# Replacing residues in an antibody against a CBS-domain protein

The target is a signal transduction protein with CBS domains from Pseudomonadota, possibly just one domain of it: MSKPAVSELILHRSPIVMRDTATVLEACKIMQKHRIGAIIVVDEEKRPVGIFTGRDAVNRVLAKGLDGRRTLLSAVMTAKPDCVSPDWVTLDALRQMSDCGYRHLPVVKDGKIVGLVSRGDFRLMDQVRLDEETGYWERI

We start from this antibody Fv: VH: EVQLVESGGGLVQPGGSLRLSCAASGFSYSVFSYHWVRQAPGKGLEWVASISLRNGNTYYADSVKGRFTISADTSKNTAYLQMNSLRAEDTAVYYCARDGFTGSLAYWGQGTLVTVSS VL: DIQMTQSPSSLSASVGDRVTITCRASQSISYKLAWYQQKPGKAPKLLIYSATSLQSGVPSRFSGSRSGTDFTLTISSLQPEDFATYYCQQYRKEPYTFGQGTKVEIK

Here is the predicted structure of the unmutated complex.
Amino acid sequence: MSKPAVSELILHRSPIVMRDTATVLEACKIMQKHRIGAIIVVDEEKRPVGIFTGRDAVNRVLAKGLDGRRTLLSAVMTAKPDCVSPDWVTLDALRQMSDCGYRHLPVVKDGKIVGLVSRGDFRLMDQVRLDEETGYWERI
Amino acid sequence: EVQLVESGGGLVQPGGSLRLSCAASGFSYSVFSYHWVRQAPGKGLEWVASISLRNGNTYYADSVKGRFTISADTSKNTAYLQMNSLRAEDTAVYYCARDGFTGSLAYWGQGTLVTVSS
Amino acid sequence: DIQMTQSPSSLSASVGDRVTITCRASQSISYKLAWYQQKPGKAPKLLIYSATSLQSGVPSRFSGSRSGTDFTLTISSLQPEDFATYYCQQYRKEPYTFGQGTKVEIK
């Protein structure tokens, strides 16, 4: 069976973007409102410069005692995140998430953000198949 | 169009100093880093230094630490490499490069030759 | 520091051959590996980023793969314009480091 491409997971969806000068509190409110775990951070020209996640809010803001009302996304985002392309097979993207402990991966084509995948975007069958492969590799 | 243009290379005696410039155009404000990468004649690539525009942090290869200083002037969209106490082994073509969202070095200048010789 | 061990240091191949260049990192670098092509007298050109992702404008005969800390650049059908030196580079942690380079000569 052919494996679906990442482009199929991101069809009809666009990631939410926020300026690097937006505050952590603003980002967390947007993530809460839209029930999403990550946003793409952009500069003044709307070019992507990083990713900010709910995990970052916990680890880099709350756990560090920073004030989310005053902390800018530029200070706590992940710059230069790992990325995949739309042409990647979905199982390979899920494998990278598992290998590196990511819950979210930006999808990039020609230097531009064209999507954002999360672990929850994958079908149960893809996750079961990866679990079988990872279990095998981890025992070796 | 995105361009990086290096300048300031030339012939210098051992122990001397030079300041290289890297003028960037076609970039808007960004949090990405400038990098200097050098290549001695007939040799491979060696990363030299970087400066992050996000937080101002600088990083150096051990071979140049204490002698070279990287800086940037965002108002001029220009990076600099101040090279002091130059040695013959610093002779190389010096490339300016800039990373992007992925972190890889997608943009390169043409290079400027630095020759350290009596 | 993270050492990048690249092999072979040179190779000769014919037009149409499949060419494979390998690079090993001394510790985990995740997917933060790039491949560059450099022709004589020119600046390096990015071919592959994130270990496997093809840079815009690069022919599809180029591909990258990863297995743990082992990385491979493959040219599926060598062309005359592919005569060049190829470098891997980790960008996981400063100081960034390059492999020694692989010179590809076309017979």

Every structure and binding effect here comes from computation, not measurement. Numbering runs sequentially along each chain. Antibody residues carry VH or VL, and all others belong to the target.

At the start, VH F101 lies against a largely nonpolar patch, while VH V31 and VH F32 touch V49. VH D99 forms a salt bridge with K80, which also hydrogen-bonds to VH S33. The light chain reaches D82, W88 and the helix carrying Q96 and C100, and VL R66 pairs with the target's D99. Each variant is compared with the working design, the best so far.

## 1. VH Y29N

VH Y29, in CDR-H1, only grazes D43. Is asparagine here positive, negative or null for affinity?

Positive, the prediction says, and this variant becomes the working design. The backbone of VH N29 hydrogen-bonds to R47. Perhaps shedding a bulky, little-used ring lets the loop settle.

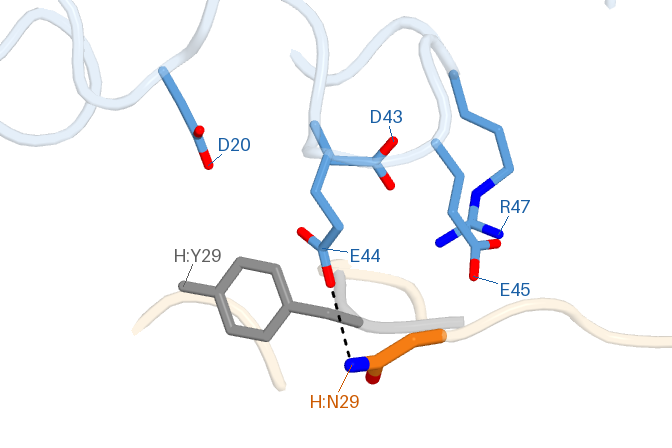
VH Y29N near D43, E45 and R47, with the old side chain gray, the new one orange and target residues blue. Each close-up shows one of several predicted models, with close polar atoms joined by dashes; the text counts only contacts that most of the models share.

## 2. VH F101S

VH F101, in CDR-H3, rests against P48, V49, G50, P81, C83, P106, V108 and I113. Which way does affinity move with serine?

Sharply downward, by prediction, and no reliable pose emerges. A small polar side chain probably cannot cover the greasy surface that the ring buries.

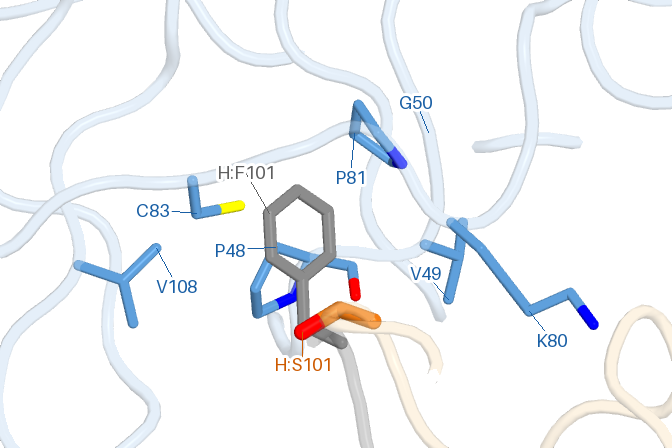
VH F101S with target residues including V49, P81, C83 and V108.

## 3. VH G100S

Next door, VH G100 just brushes K80. Suppose we claim that a serine variant binds about as well as the working design. True or false?

False; predicted binding is far worse, and the pose is uncertain. Such slight contact does not explain the loss, but the loop may need glycine's compactness or its backbone freedom.

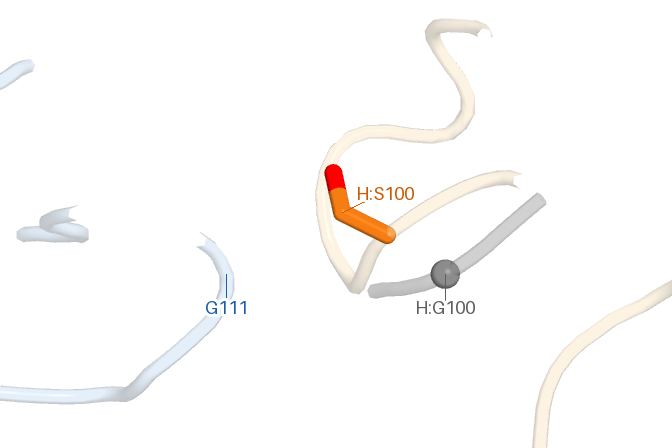
VH G100S near the target's G111.

## 4. VH S28P

VH S28, in CDR-H1, hydrogen-bonds to E45 and R47. Is binding better with proline, or not?

Not better; it is predicted to be about the same, so serine stays. Proline lies against the same two residues without the hydrogen bonds, suggesting that those bonds add little.

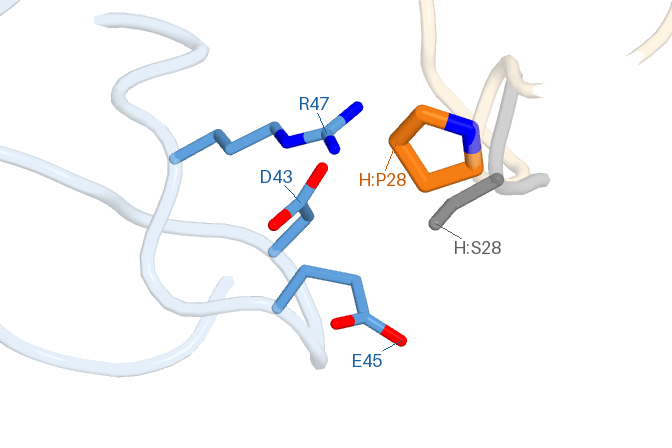
VH S28P beside D43, E45 and R47, with the old binder laid onto the new pose.

## 5. VH F101A

We return to the ring on the nonpolar patch around V49 and V108. Does alanine raise, lower or preserve binding?

It lowers predicted binding greatly and leaves the placement in doubt. Alanine is nonpolar yet fares like serine, so lost bulk is the likely common cause.

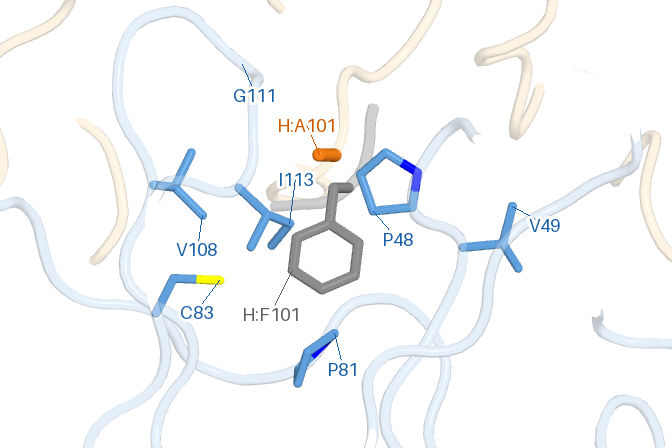
VH F101A near V49, P81, V108 and I113, with the variant laid onto the earlier design's pose.

## 6. VL S53R

VL S53, in CDR-L2, hydrogen-bonds to W88. Could arginine weaken the interaction?

Yes, it is expected to weaken it severely. No dependable pose is available to inspect, but a long, charged side chain may not fit where a small hydroxyl meets the tryptophan.

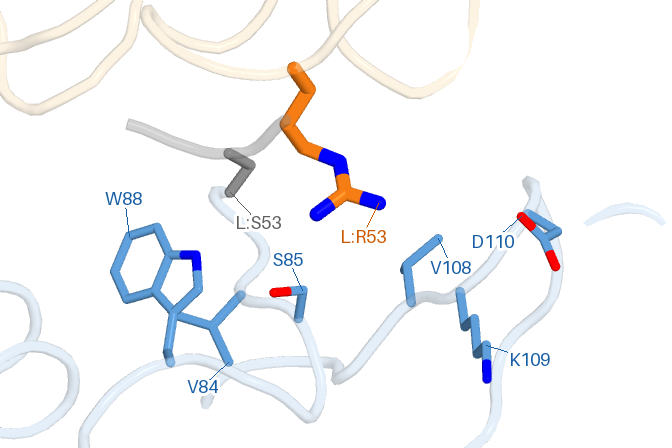
VL S53R near S85, W88 and D110.

## 7. VL Y31N

VL Y31, in CDR-L1, leans on W88, Q96 and C100. How would you rate asparagine here: positive, negative or null?

Negative for predicted affinity, and the binding mode becomes unclear. A short amide presumably cannot span the tryptophan and the helix as the ring does. Unlike the tyrosine at VH 29, this one has substantial contacts to lose.

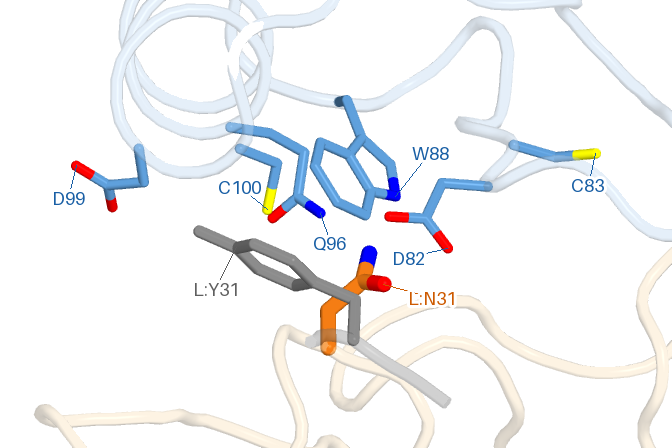
VL Y31N near W88, Q96 and C100.

## 8. VL K32R

VL K32, also in CDR-L1, hydrogen-bonds to the K80 backbone and lies against D82. In which direction does arginine take affinity?

Upward, in the model, and the replacement joins the working design. VL R32 keeps the backbone bond and adds a salt bridge with D82, probably because its broad guanidinium group can serve both partners. Elsewhere, VH R54 gains a hydrogen bond to the M77 backbone, while VL S30 loses its bond to D82.

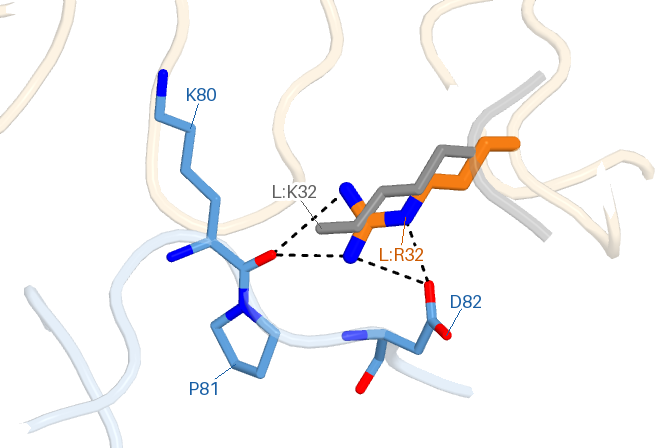
VL K32R beside K80, P81 and D82.

## 9. VH G103D

VH G103, in CDR-H3, makes only glancing contact with K80. True or false: an aspartate variant binds about as well as the working design?

False; it is computed to bind far worse, with no trustworthy pose. Although K80 offers an opposite charge, it already pairs with VH D99. Another acid might crowd that pair or distort the loop.

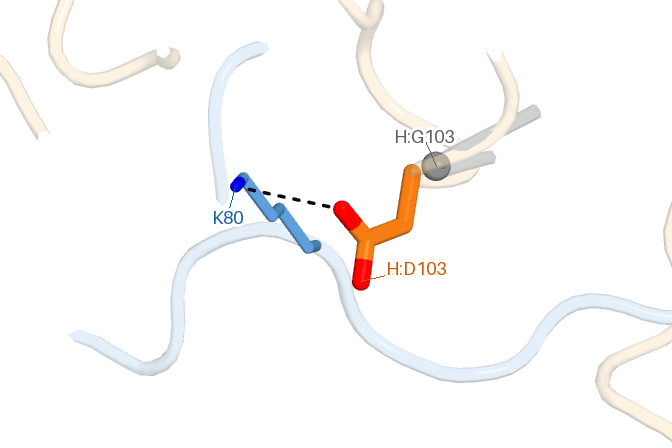
VH G103D near K80.

## 10. VH N29L

In the current working design, VH N29 only skims D43 and V49. Does leucine make binding better?

No, predicted binding is essentially unchanged, and we keep asparagine. Leucine holds no lasting target contact, though VH F27 now touches R47 and VL S50 hydrogen-bonds to the C83 backbone. The earlier gain may therefore owe more to removing tyrosine than to adding asparagine.

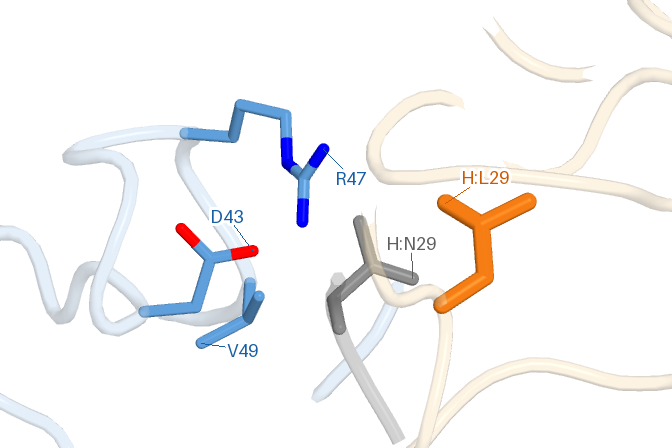
VH N29L near D43, R47 and V49.

## 11. VH G100Q

Back to the glycine that brushes K80. Will glutamine raise, lower or preserve binding?

The prediction is that it lowers it steeply, and the complex cannot be placed with confidence. Short and long side chains both fare badly here, which suggests a need for glycine itself.

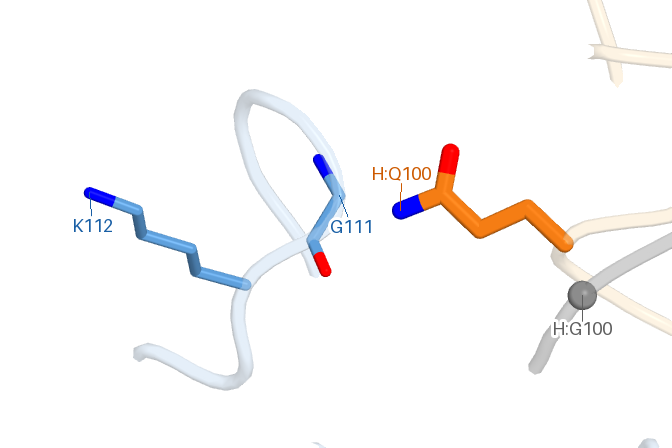
VH G100Q near G111 and K112, with the variant laid onto the earlier design's pose.

## 12. VH D99W

VH D99, in CDR-H3, sits against K80 and forms a salt bridge with it. Might tryptophan weaken the interaction?

Yes, drastically, according to the model, which settles on no convincing pose. Tryptophan removes the charge and adds considerable bulk; either could be responsible.

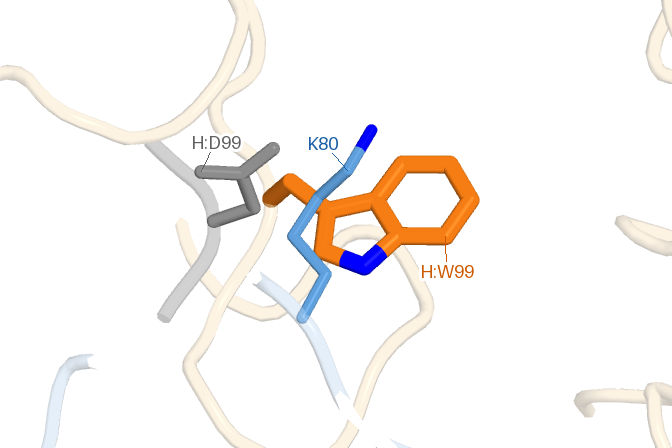
VH D99W near K80.

## 13. VL S30T

VL S30, in CDR-L1, now makes only faint contact with D82 and C100. Is threonine positive, negative or null for affinity?

Null, as predicted, so serine remains. Threonine does rest against C100, but one extra methyl group apparently buries too little to matter.

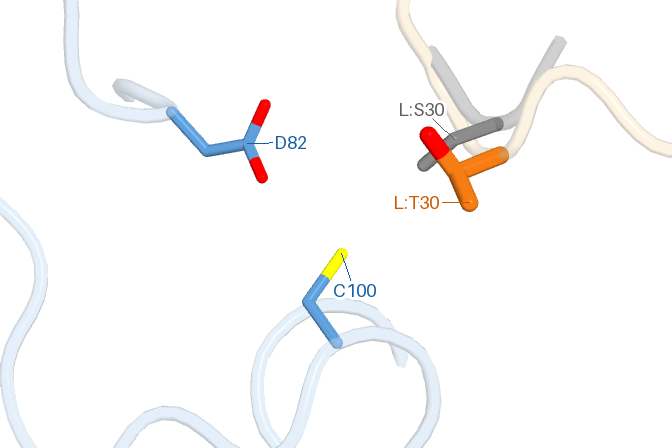
VL S30T beside D82 and C100.

## 14. VL S53R

VL S53 still hydrogen-bonds to W88, and the working design now carries VL R32. Where does affinity go with arginine at VL 53 in this setting?

Far downward again, by prediction, with the pose unresolved. The repeat points to a local problem, perhaps crowding or the lost hydroxyl.

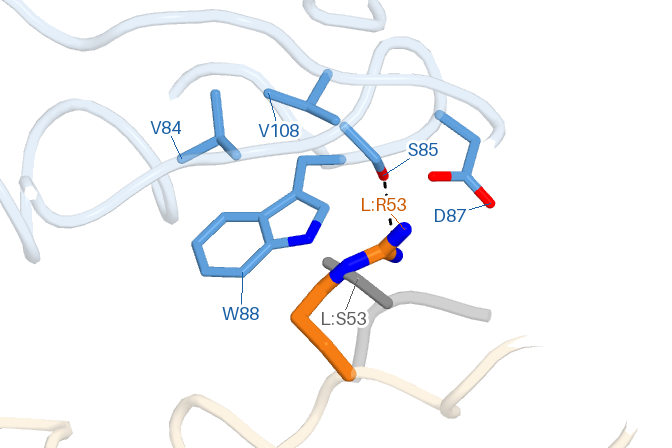
VL S53R near S85, D87 and W88.

## 15. VL T52I

VL T52, in CDR-L2, also hydrogen-bonds to W88. Say we claim that an isoleucine variant binds about as well as the working design. True or false?

False; its predicted binding is far better, and it becomes the working design. VL I52 nestles against W88 and D92. Nearby, VL Y31 gains a hydrogen bond to the D92 backbone, and VL S30 touches and hydrogen-bonds to the target's D99. Isoleucine keeps threonine's branched shape but offers more nonpolar surface, which likely suits the indole ring and helps seat CDR-L1 against the helix.

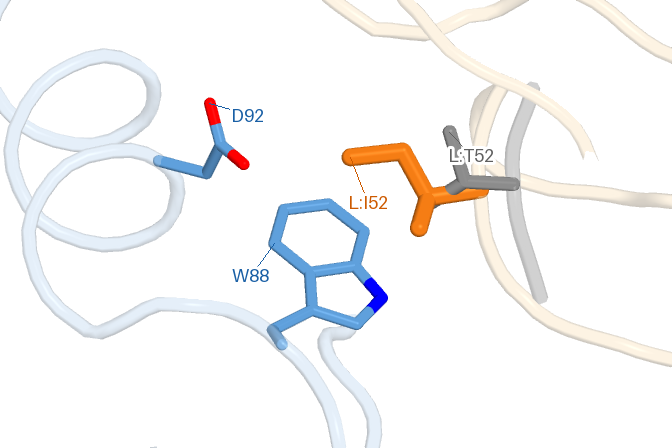
VL T52I beside W88 and D92.

## 16. VL S56L

VL S56, in CDR-L2, lies against D110. Is binding better with leucine, or not?

Not better; the computed result is about level, and serine stays. Leucine touches the same aspartate, whose charged side chain probably offers little reward for added nonpolar surface.

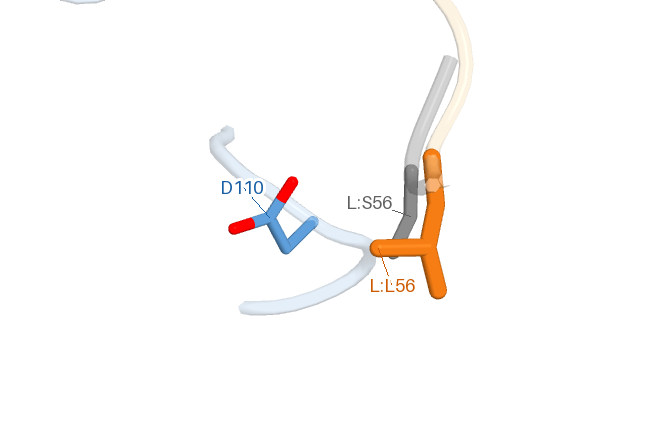
VL S56L beside D110.

## 17. VH S28Y

VH S28 now hydrogen-bonds to D43 and E45. Does tyrosine raise, lower or preserve binding?

It roughly preserves predicted binding, and the working design stands. The ring lies along E45 and R47 without serine's hydrogen bonds. As with proline, this charged loop seems to accept either kind of contact.

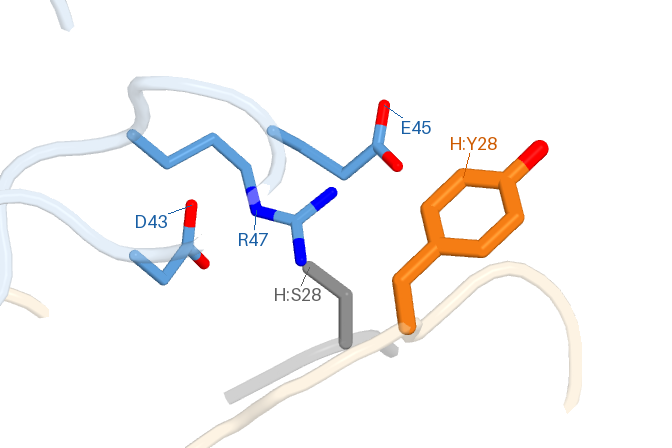
VH S28Y beside D43, E45 and R47.

## What the target wants

The best design carries VH Y29N, VL K32R and VL T52I. Its interface is modelled with confidence, and it is predicted to bind far better than the starting design: VH: EVQLVESGGGLVQPGGSLRLSCAASGFSNSVFSYHWVRQAPGKGLEWVASISLRNGNTYYADSVKGRFTISADTSKNTAYLQMNSLRAEDTAVYYCARDGFTGSLAYWGQGTLVTVSS VL: DIQMTQSPSSLSASVGDRVTITCRASQSISYRLAWYQQKPGKAPKLLIYSAISLQSGVPSRFSGSRSGTDFTLTISSLQPEDFATYYCQQYRKEPYTFGQGTKVEIK

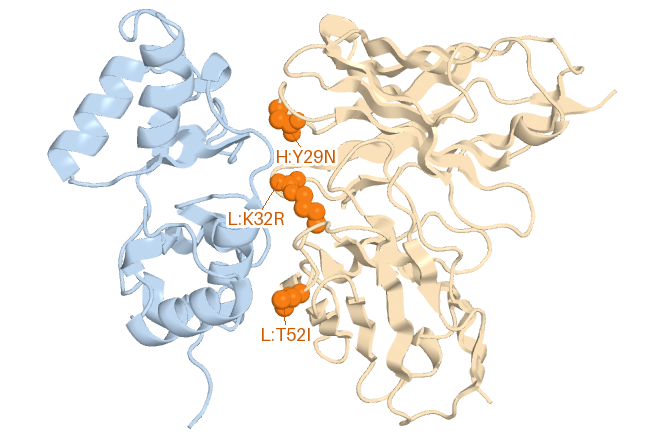
The whole final complex, with the target pale blue, the binder pale orange and side chains that differ from the start as orange spheres.

On the heavy chain, the predictions favor a large hydrophobic side chain at VH 101, here phenylalanine, over the patch around V49, P81 and V108. They favor keeping aspartate at VH 99 to pair with K80, and glycine at VH 100 and VH 103. At VH 29, asparagine is preferred to tyrosine, and leucine does about as well.

On the light chain, they favor surrounding W88 with tyrosine at VL 31, isoleucine at VL 52 and a small hydrogen-bonding serine at VL 53. Arginine at VL 32 suits D82 and the K80 backbone. VH 28, VL 30 and VL 56 tolerate the replacements tried but show no predicted gain.

The predictions argue against shrinking the rings at VH 101 or VL 31, giving side chains to the two CDR-H3 glycines, trading the VH 99 acid for a bulky aromatic, or putting arginine at VL 53.